The starting design is a nanobody that sits against a cupin domain-containing protein from Pseudomonadota, gripping it mainly through CDR2 and CDR3. Every structure and binding effect described here comes from computation, not from experiment.

Target: MNNHSEKFCISRAKNATFENDQFRTWLSARDLGLATATNGAFGAQVTRAKELGHSTGKHYHEMTFQMIYVLNGWVKFWYENEGEFLLEKGDFVYHPPTAAHDLLDYSADVELLEVYSPSSPETIDV

Starting nanobody: EVQLQASGGGFVQPGGSLRLSCAASGYTGSIGAIGWFRQAPGKEREFVSAISTGRSGRTYYADSVKGRFTISRDNSKNTVYLQMNSLRAEDTATYYCAPLQVGIGGGLYPLGDYWGQGTQVTVSS

Predicted complex (target, then binder):
Amino acid sequence: MNNHSEKFCISRAKNATFENDQFRTWLSARDLGLATATNGAFGAQVTRAKELGHSTGKHYHEMTFQMIYVLNGWVKFWYENEGEFLLEKGDFVYHPPTAAHDLLDYSADVELLEVYSPSSPETIDV
Amino acid sequence: EVQLQASGGGFVQPGGSLRLSCAASGYTGSIGAIGWFRQAPGKEREFVSAISTGRSGRTYYADSVKGRFTISRDNSKNTVYLQMNSLRAEDTATYYCAPLQVGIGGGLYPLGDYWGQGTQVTVSS
């Protein structure tokens, strides 16, 4: 392992800023500071949608870990070899790293907590 | 602490080519990608292209430039290049390079508010 400087980290929702996704412009995310705190070992964000009617397309990640927890609203995912699932506030899902998935649909008020490793995963469209 | 300097702009006729450079200095451990943006007078800044700093070197292109622009990197020089071919009057803008985070799902998010001075590209018949 390279030299690490890991730090204690709090992200306060009260004053948080959501940044617009520059490629998928219907999304925004609030960074939680985990990537900086762990020198890239882990990342975390809260994701919101800015407009309805979009999907991500099928893709997978070259990563060791990813989880999603629904903080608000609902989201529909497709998972390779599992099918489609509607996830609502309070629901949790774990992805195998090599499984393809697609965000198919979502509510206007959707909020997702996403935690993953590493903080800059490679994403492969299929 | 990371500093990105865009250069290589100039005046070119329609159909011509230019190559922009984005030289990076400082620590880049938290940067997931380096991206090019452009802003014409009276318009909002828009995404042009990005390249991942990860092993895959995944490239991203706005629809308006696909097939005409090619992004690449030279890690030995900490430099990202934007090769712009078949230039059109609509490509006239100040071009900026900026550090980006790559979020889950391949999203691209700016790191901070600093955009630097940019480099002017003018395409005129």
């Amino acid at each position: 392992m390279n030299n690490h400087s890991e730090k204690f980290c709090i992200s306060r929702a009260k004053n948080a800023t959501f940044e617009n996704d520059q490629f998928r412009t219907w999304l925004s995310a609030r960074d939680l500071g985990l990537a900086t705190a762990t020198n890239g070992a882990f990342g975390a964000q809260v994701t919101r949608a800015k407009e309805l009617g979009h999907s991500t397309g099928k893709h997978y990640h070259e990563m060791t870990f990813q989880m999603i927890y629904v903080l608000n609203g609902w989201v529909k995912f497709w998972y390779e070899n599992e099918g489609e699932f509607l996830l609502e506030k309070g629901d949790f899902v774990y992805h195998p790293p090599t499984a393809a998935h697609d965000l198919l649909d979502y509510s206007a008020d959707v909020e997702l907590l996403e935690v993953y490793s590493p903080s800059s995963p490679e994403t492969i469209d299929v | 602490e990371v500093q990105l300097q865009a250069s290589g702009g100039g005046f070119v006729q329609p159909g011509g080519s230019l190559r922009l450079s984005c030289a990076a200095s400082g620590y880049t451990g938290s940067i997931g990608a380096i991206g090019w943006f452009r802003q014409a007078p009276g318009k909002e800044r828009e995404f042009v292209s990005a390249i991942s700093t990860g092993r895959s070197g995944r490239t991203y292109y706005a629809d308006s430039v696909k097939g005409r622009f090619t992004i690449s990197r030279d890690n030995s020089k900490n430099t990202v290049y934007l090769q712009m071919n078949s230039l059109r009057a609509e490509d006239t803008a100040t071009y900026y390079c900026a550090p980006l985070q790559v979020g889950i799902g391949g999203g691209l998010y700016p790191l901070g508010d600093y955009w630097g001075q940019g480099t002017q590209v003018t395409v005129s018949s």

Residues are numbered sequentially along each chain, not by an antibody scheme. In CDR3, Ile104 rests among the target's His61, Met63, Gln66, Glu114 and Tyr116, while Leu108, Tyr109 and Pro110 follow the target loop from Glu19 to Phe23. Framework residues Phe37 and Tyr60 touch that loop too. CDR2 hydrogen-bonds to the target's Glu122 and forms a salt bridge, through Arg58, with its Asp125. Each step makes substitutions in the baseline, the best design so far.

What happens with V102Y/I104S/L108N in CDR3? The variant ranks lower. Its pose is too uncertain to read, but serine and asparagine are more polar than the residues they replace. They may give up Ile104's packing around target His61 and Leu108's against target Phe23, while tyrosine adds bulk where Val102 only grazes the surface.

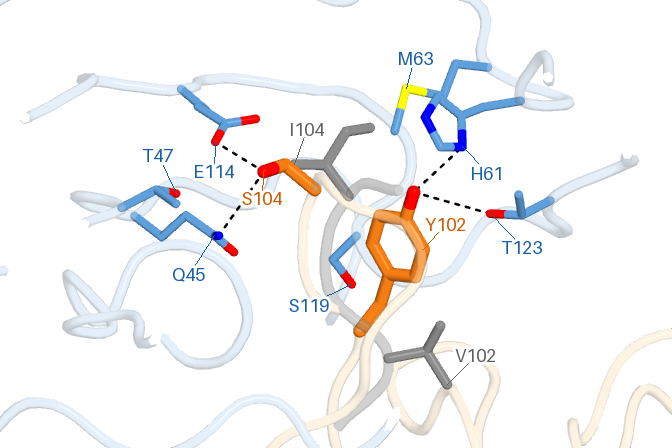
I104S and V102Y near target His61, Glu114 and Ser119, with old side chains gray, new ones orange and target residues blue. These views use one predicted model apiece and draw its polar contacts as dashes; the text goes by what most predictions agree on, which may be fewer bonds.

How does Y27F/G105Y compare? Predicted binding is about the same, and the baseline stays. Tyr27 in CDR1 only brushes target Asn39, and Gly105 bonds to target Arg24 through its backbone, which tyrosine could also do. With no dependable pose, however, the ring's placement is unknown.

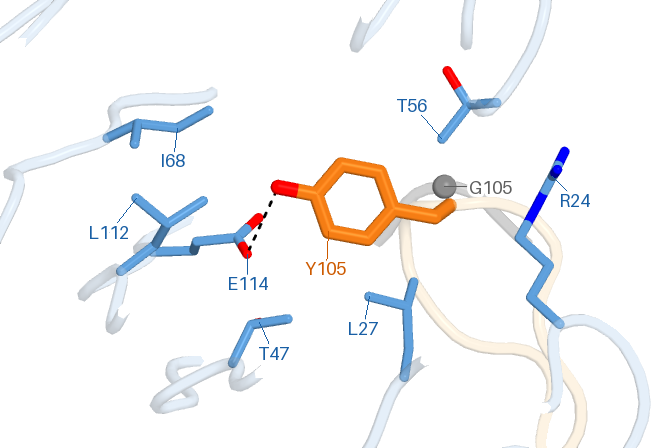
G105Y beside target Arg24, Leu27 and Leu112.

What does S56T/Q101R do? It is predicted to boost binding and becomes the baseline. Gln101 in CDR3 hardly reaches target Ala35, whereas the longer, positive arginine makes a salt bridge with target Asp31 and a hydrogen bond to Gln45. In CDR2, Thr56 loses serine's backbone bond to target Glu122 but still hydrogen-bonds to that residue, and adds packing on Ile124. The charge pair is a plausible source of the gain, though either substitution could contribute.

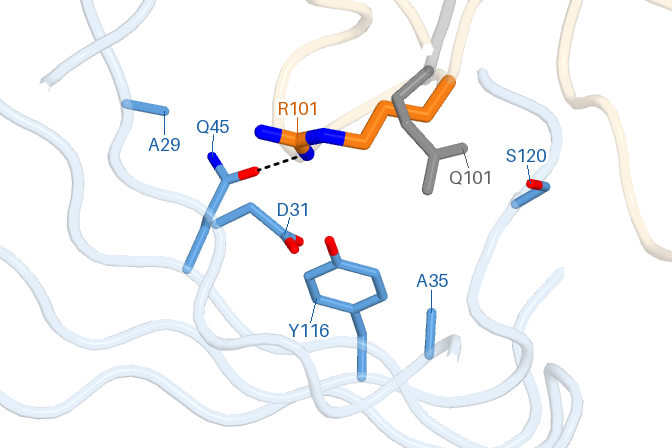
Q101R among target Asp31, Gln45 and Tyr116.

From this baseline, how does R101Y/I104H fare? It is less likely to bind, by the model, and yields no trustworthy pose. Tyrosine cannot keep the salt bridge to target Asp31, and histidine puts a polar ring where Ile104 packs against target His61, Gln66 and Glu114. Either could explain the decline.

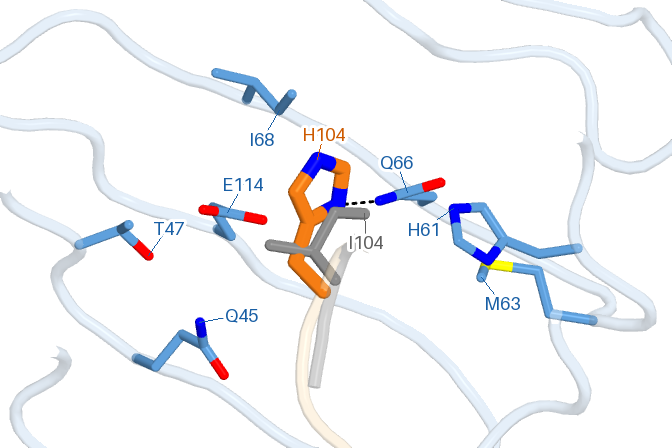
I104H near target His61, Gln66 and Glu114.

What about S52L/L108I? The pair is predicted to destabilize the complex, whose geometry is left unresolved. Leucine lacks the hydroxyl with which Ser52 in CDR2 can bond to target Glu122. Isoleucine branches closer to the main chain than leucine, which might disturb the backbone bonds from position 108 to target Asp21 and Gln22.

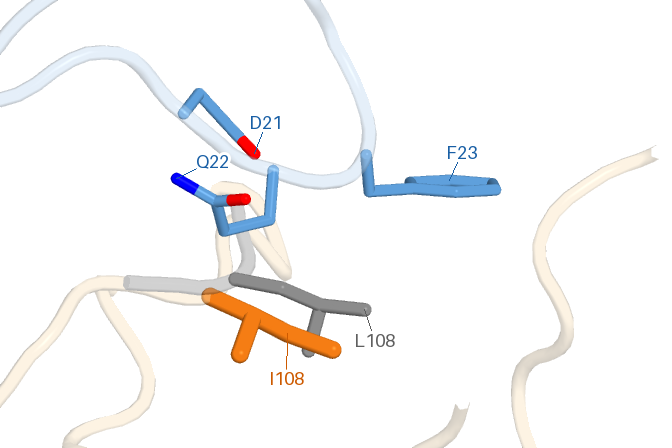
L108I alongside target Asp21, Gln22 and Phe23.

Where does L108S/Y109Q land? It ranks far lower. Tyr109 lies across target Glu19, Asn20, Asp21 and Ala29 and hydrogen-bonds to Asp21. Glutamine can form hydrogen bonds but has no broad ring, and serine offers target Phe23 little to lean on. Lost packing is only an inference, since the variant cannot be placed reliably.

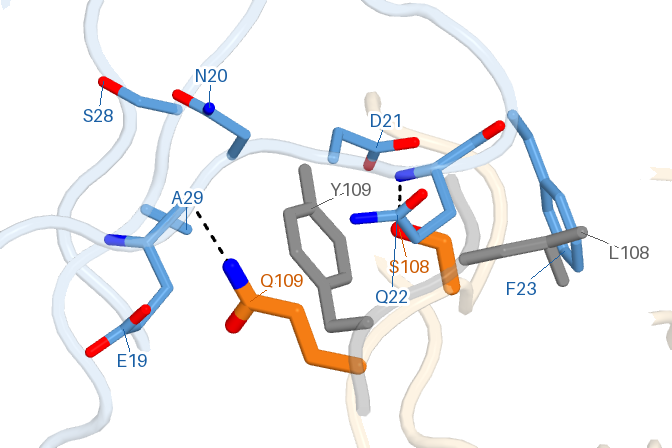
Y109Q and L108S along target Glu19 to Phe23.

And G57S/I104N/Y109A? The model finds this design much less likely to bind and settles on no clear pose. Gly57 in CDR2 has only a glancing contact with target Glu122. The likelier costs are in CDR3, where asparagine makes position 104 polar and alanine strips away both the ring and the hydroxyl of Tyr109.

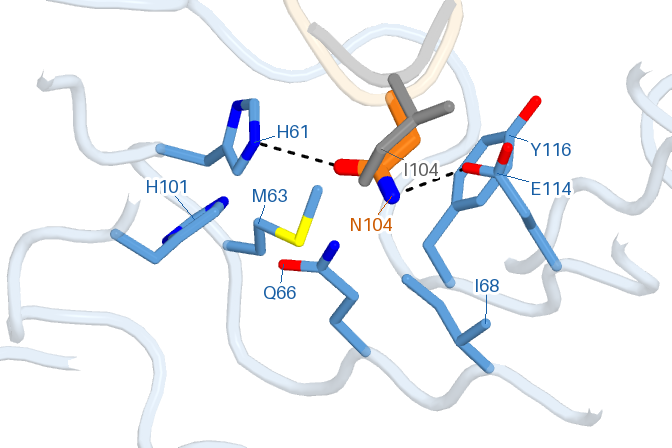
I104N near target His61, Gln66 and Glu114.

How does the complex respond to I104Y/Y109R? It is predicted to be strongly destabilized. Both new side chains are large, but tyrosine may fit poorly where the compact Ile104 sits, and flexible arginine may not reproduce Tyr109's flat contact, even with acidic target residues nearby. No firm pose is available to check either idea.

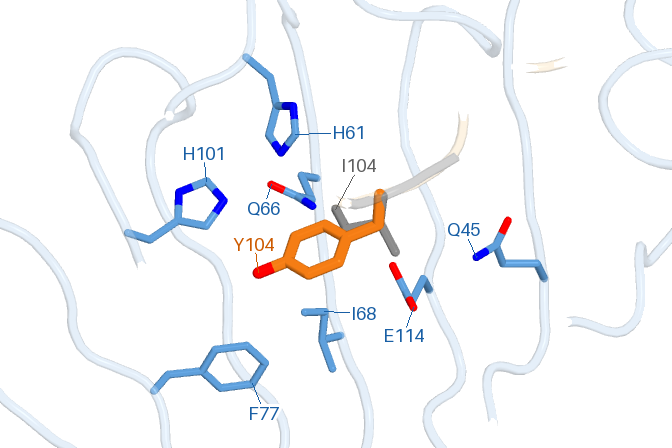
I104Y among target His61, Ile68 and Phe77.

What follows from S52N/L108G? The ranking is essentially unchanged, so the baseline is kept. Gly108 loses the packing on target Phe23 yet retains the backbone bonds to Asp21 and Gln22. Asn52 trades the hydrogen bond to target Glu122 for one to the backbone of Thr123. The pose shifts, bringing the binder's Ala50 onto Phe23 while Pro110 leaves Gln22. Leu108's side chain therefore seems dispensable, at least in this combination.

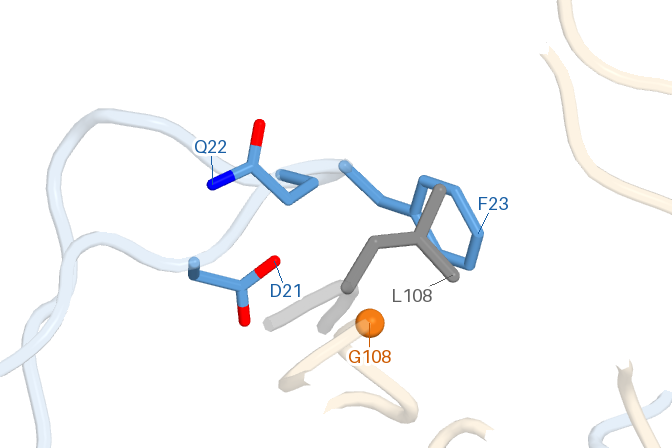
L108G beside target Asp21, Gln22 and Phe23.

What is the effect of S30N/G54P/G106Q? Predicted binding is greatly diminished, and the pose is uncertain. Gly54 bonds to target Glu122 through its backbone, and proline both stiffens the loop and lacks an amide hydrogen. Glutamine may crowd the spot where Gly106 skims target Arg24 and His61. Ser30 in CDR1 has little contact to lose.

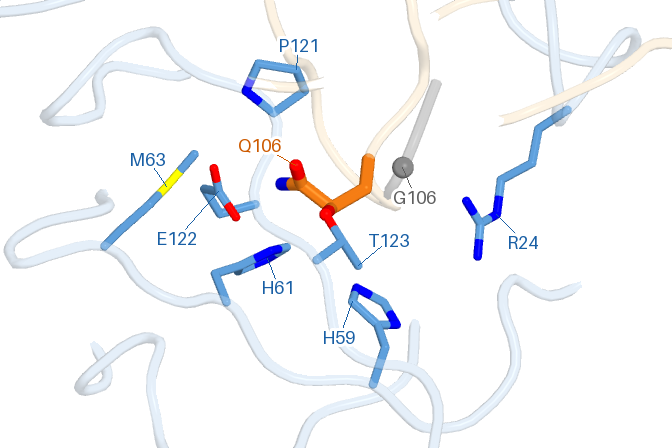
G106Q near target Arg24, His61 and Thr123.

How about S30L/G105T/Y109R? This combination ranks lower, without a convincing pose. Once again Tyr109's ring is taken off the target loop around Asp21. That may hide whatever leucine does near target Ser119 and Ser120, or whatever threonine does to the backbone bond with Arg24.

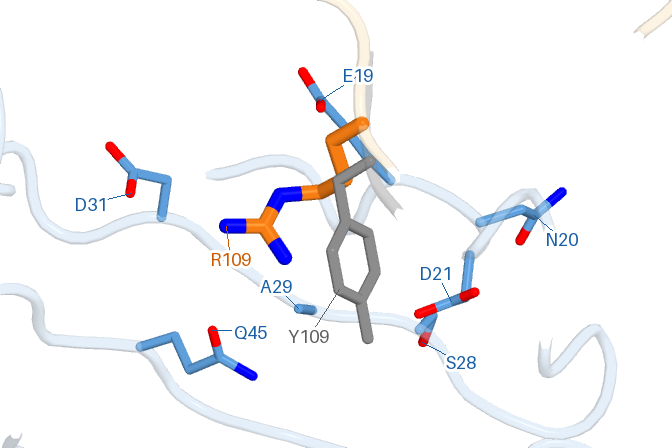
Y109R near target Glu19, Asp21 and Asp31.

What comes of G54N/G107H? The design is far less likely to bind, by the model. Gly54 supplies a backbone bond to target Glu122, and Gly107 passes lightly by Asp21 and Arg24. The variant's contacts cannot be established, but glycine permits tight turns and close approaches that these larger residues may prevent.

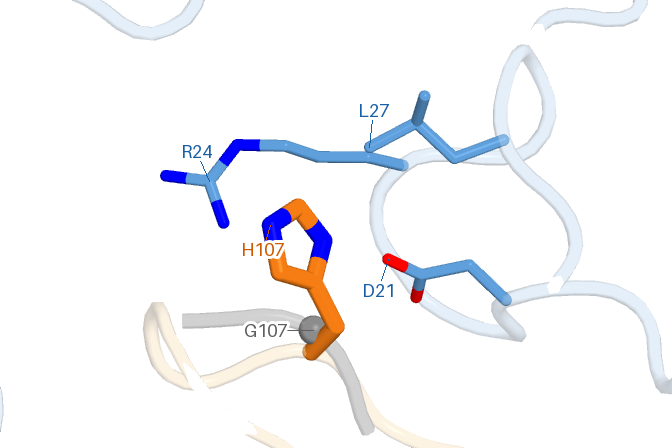
G107H next to target Asp21, Arg24 and Leu27.

How does CDR2 take G54F/G57H? The substitutions are predicted to diminish binding. Both glycines lie by target Glu122, and rings here could distort the loop that bonds to it, although the modelled placement is too doubtful to show this. Proline, asparagine and phenylalanine at position 54 have now each appeared in a lower-ranked design.

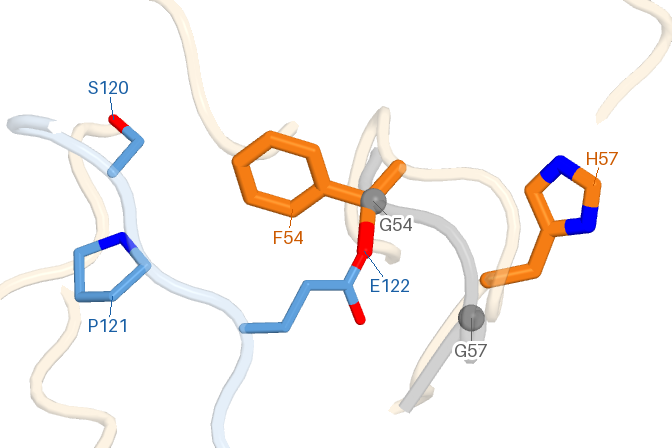
G54F and G57H by target Ser120, Pro121 and Glu122.

What does G32P/Y109H bring? It ranks much lower and has no well-defined pose. Histidine is aromatic, but it is shorter than tyrosine and may not cover the same surface or reach target Asp21. Proline could also reshape CDR1, where Gly32 just meets target Ser120.

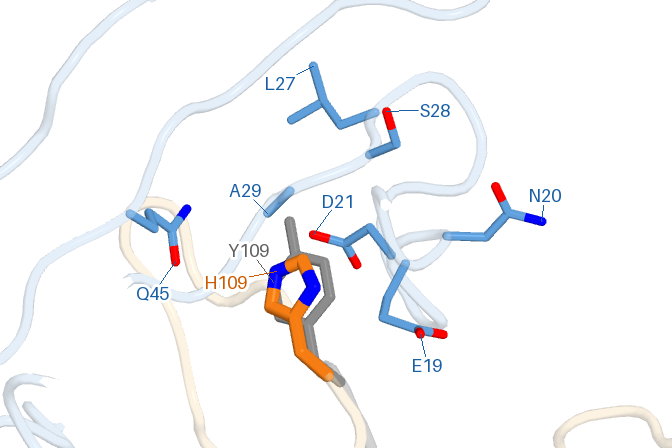
Y109H near target Asn20, Asp21 and Ala29.

Where does R58Y/I104H/Y109N leave the design? Binding is predicted to fall sharply. Removing Arg58 relieves a like-charge approach to target Arg24 but sacrifices the salt bridge to Asp125. The packing of Ile104 and Tyr109 is altered at the same time, and with the pose in doubt the costs cannot be separated.

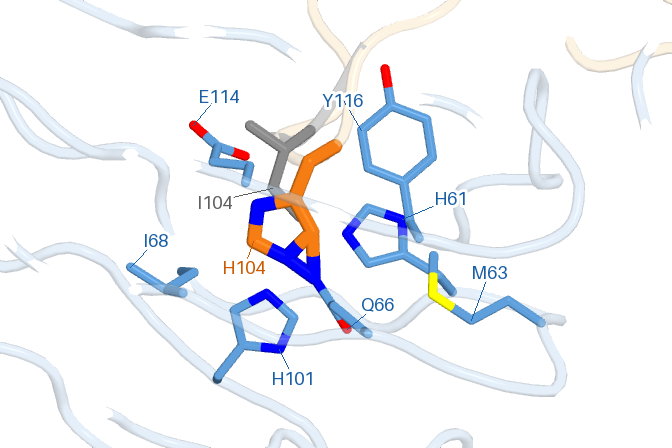
I104H among target His61, Glu114 and Tyr116.

What happens with S30I/A33I/S52T? The trio is predicted to stabilize the complex greatly and becomes the baseline. In CDR1, Ile30 packs against target Asn39 and Gly40, and Ile33 reaches Ser120, where serine and alanine made little or no steady contact. Thr52 keeps the hydrogen bond to target Glu122 and adds packing against it.

The binder also shifts. Val102 gains a backbone bond to target Tyr116, and Ile104 leaves Gln66 to rest on Leu27, Thr47 and Leu112. The gain probably reflects a closer overall fit, and no single substitution can claim it.

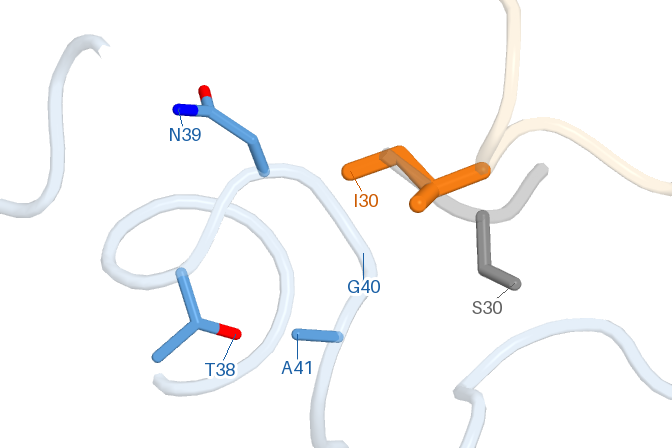
S30I near target Asn39, Gly40 and Ala41, with the old binder laid onto the new pose.

How does I33A/I104T compare with this baseline? It ranks lower. Ala33 loses the contact with target Ser120. Thr104 hydrogen-bonds to target Glu114 and packs on Met63 and Tyr116, but gives up Leu27, Thr47 and Leu112. As the pose moves, Thr52 also lets go of target Glu122. The new contacts apparently fail to repay what is lost with the two isoleucines.

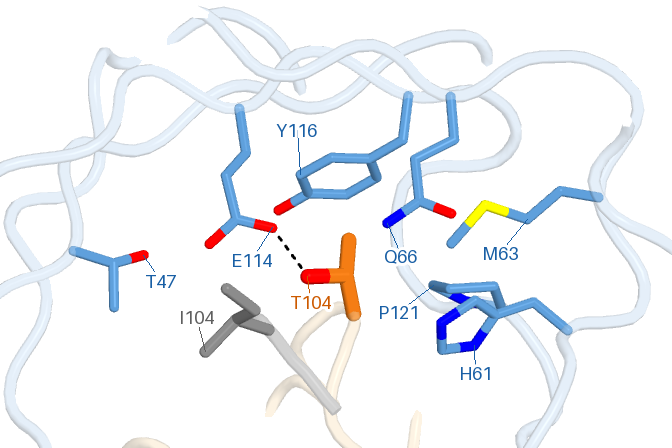
I104T near target Met63, Glu114 and Tyr116.

What does T53L/G105L change? The design is more likely to bind, by the model, and is carried forward. Leu105 preserves the backbone bond to target Arg24 and adds hydrophobic packing on the target's Leu27, Phe77 and Leu103. The neighboring Ile104 gains backbone bonds to target His59 and His61, although Val102 loses its hold on Tyr116. Leu53 in CDR2 only brushes target Glu122, so Leu105 is the more plausible contributor. Tyrosine here brought no gain earlier, but it was tried on a different baseline.

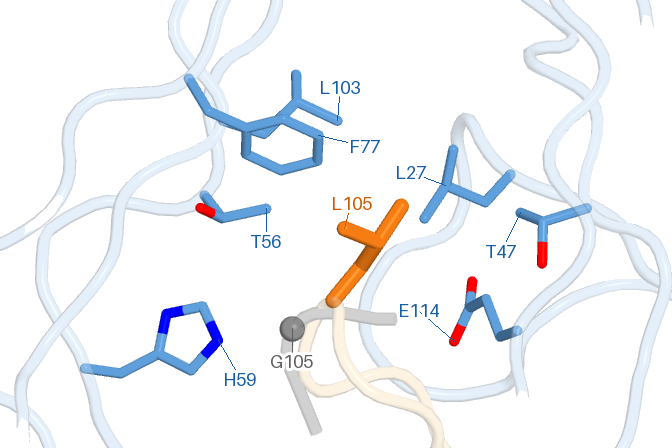
G105L among target Leu27, Phe77 and Leu103.

This design is the best overall. It carries S30I/A33I/S52T/T53L/S56T/Q101R/G105L, ranks far higher than the start and has a confidently predicted interface.

Final nanobody: EVQLQASGGGFVQPGGSLRLSCAASGYTGIIGIIGWFRQAPGKEREFVSAITLGRTGRTYYADSVKGRFTISRDNSKNTVYLQMNSLRAEDTATYYCAPLRVGILGGLYPLGDYWGQGTQVTVSS

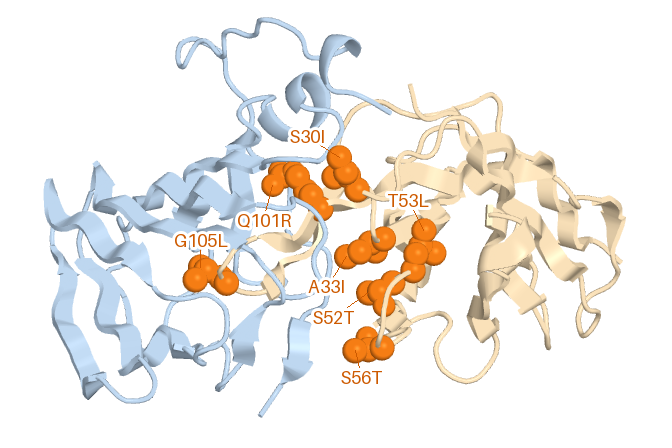
The whole final complex, with the target pale blue, the binder pale orange and the side chains that differ from the start as orange spheres.

For this target, the predictions favor a CDR3 with branched hydrophobic side chains at positions 104 and 105. Ile104 ends up against the target's Gln66, Met67, Ile68, Glu114 and Tyr116, and Leu105 against its Leu27, Phe77 and Leu103. They also favor a long positive residue at 101, facing target Asp31, and tyrosine at 109, covering the loop around target Asp21. Position 108 seems to matter chiefly for its backbone bonds.

In CDR2, they favor small hydroxyl-bearing residues at 52 and 56 and glycine at 54, all bonding to target Glu122, with Arg55 and Arg58 pairing with target Glu62 and Asp125. In CDR1, isoleucines at 30 and 33 add packing around target Ala41, Pro118 and Ser120.

The changes to avoid are polar or aromatic replacements for Ile104, any of the tested replacements for Tyr109, and proline or added bulk at the binder's glycines 54, 57, 106 and 107. Because every step combines substitutions, these preferences are patterns across predictions, and the effect of each residue alone remains untested.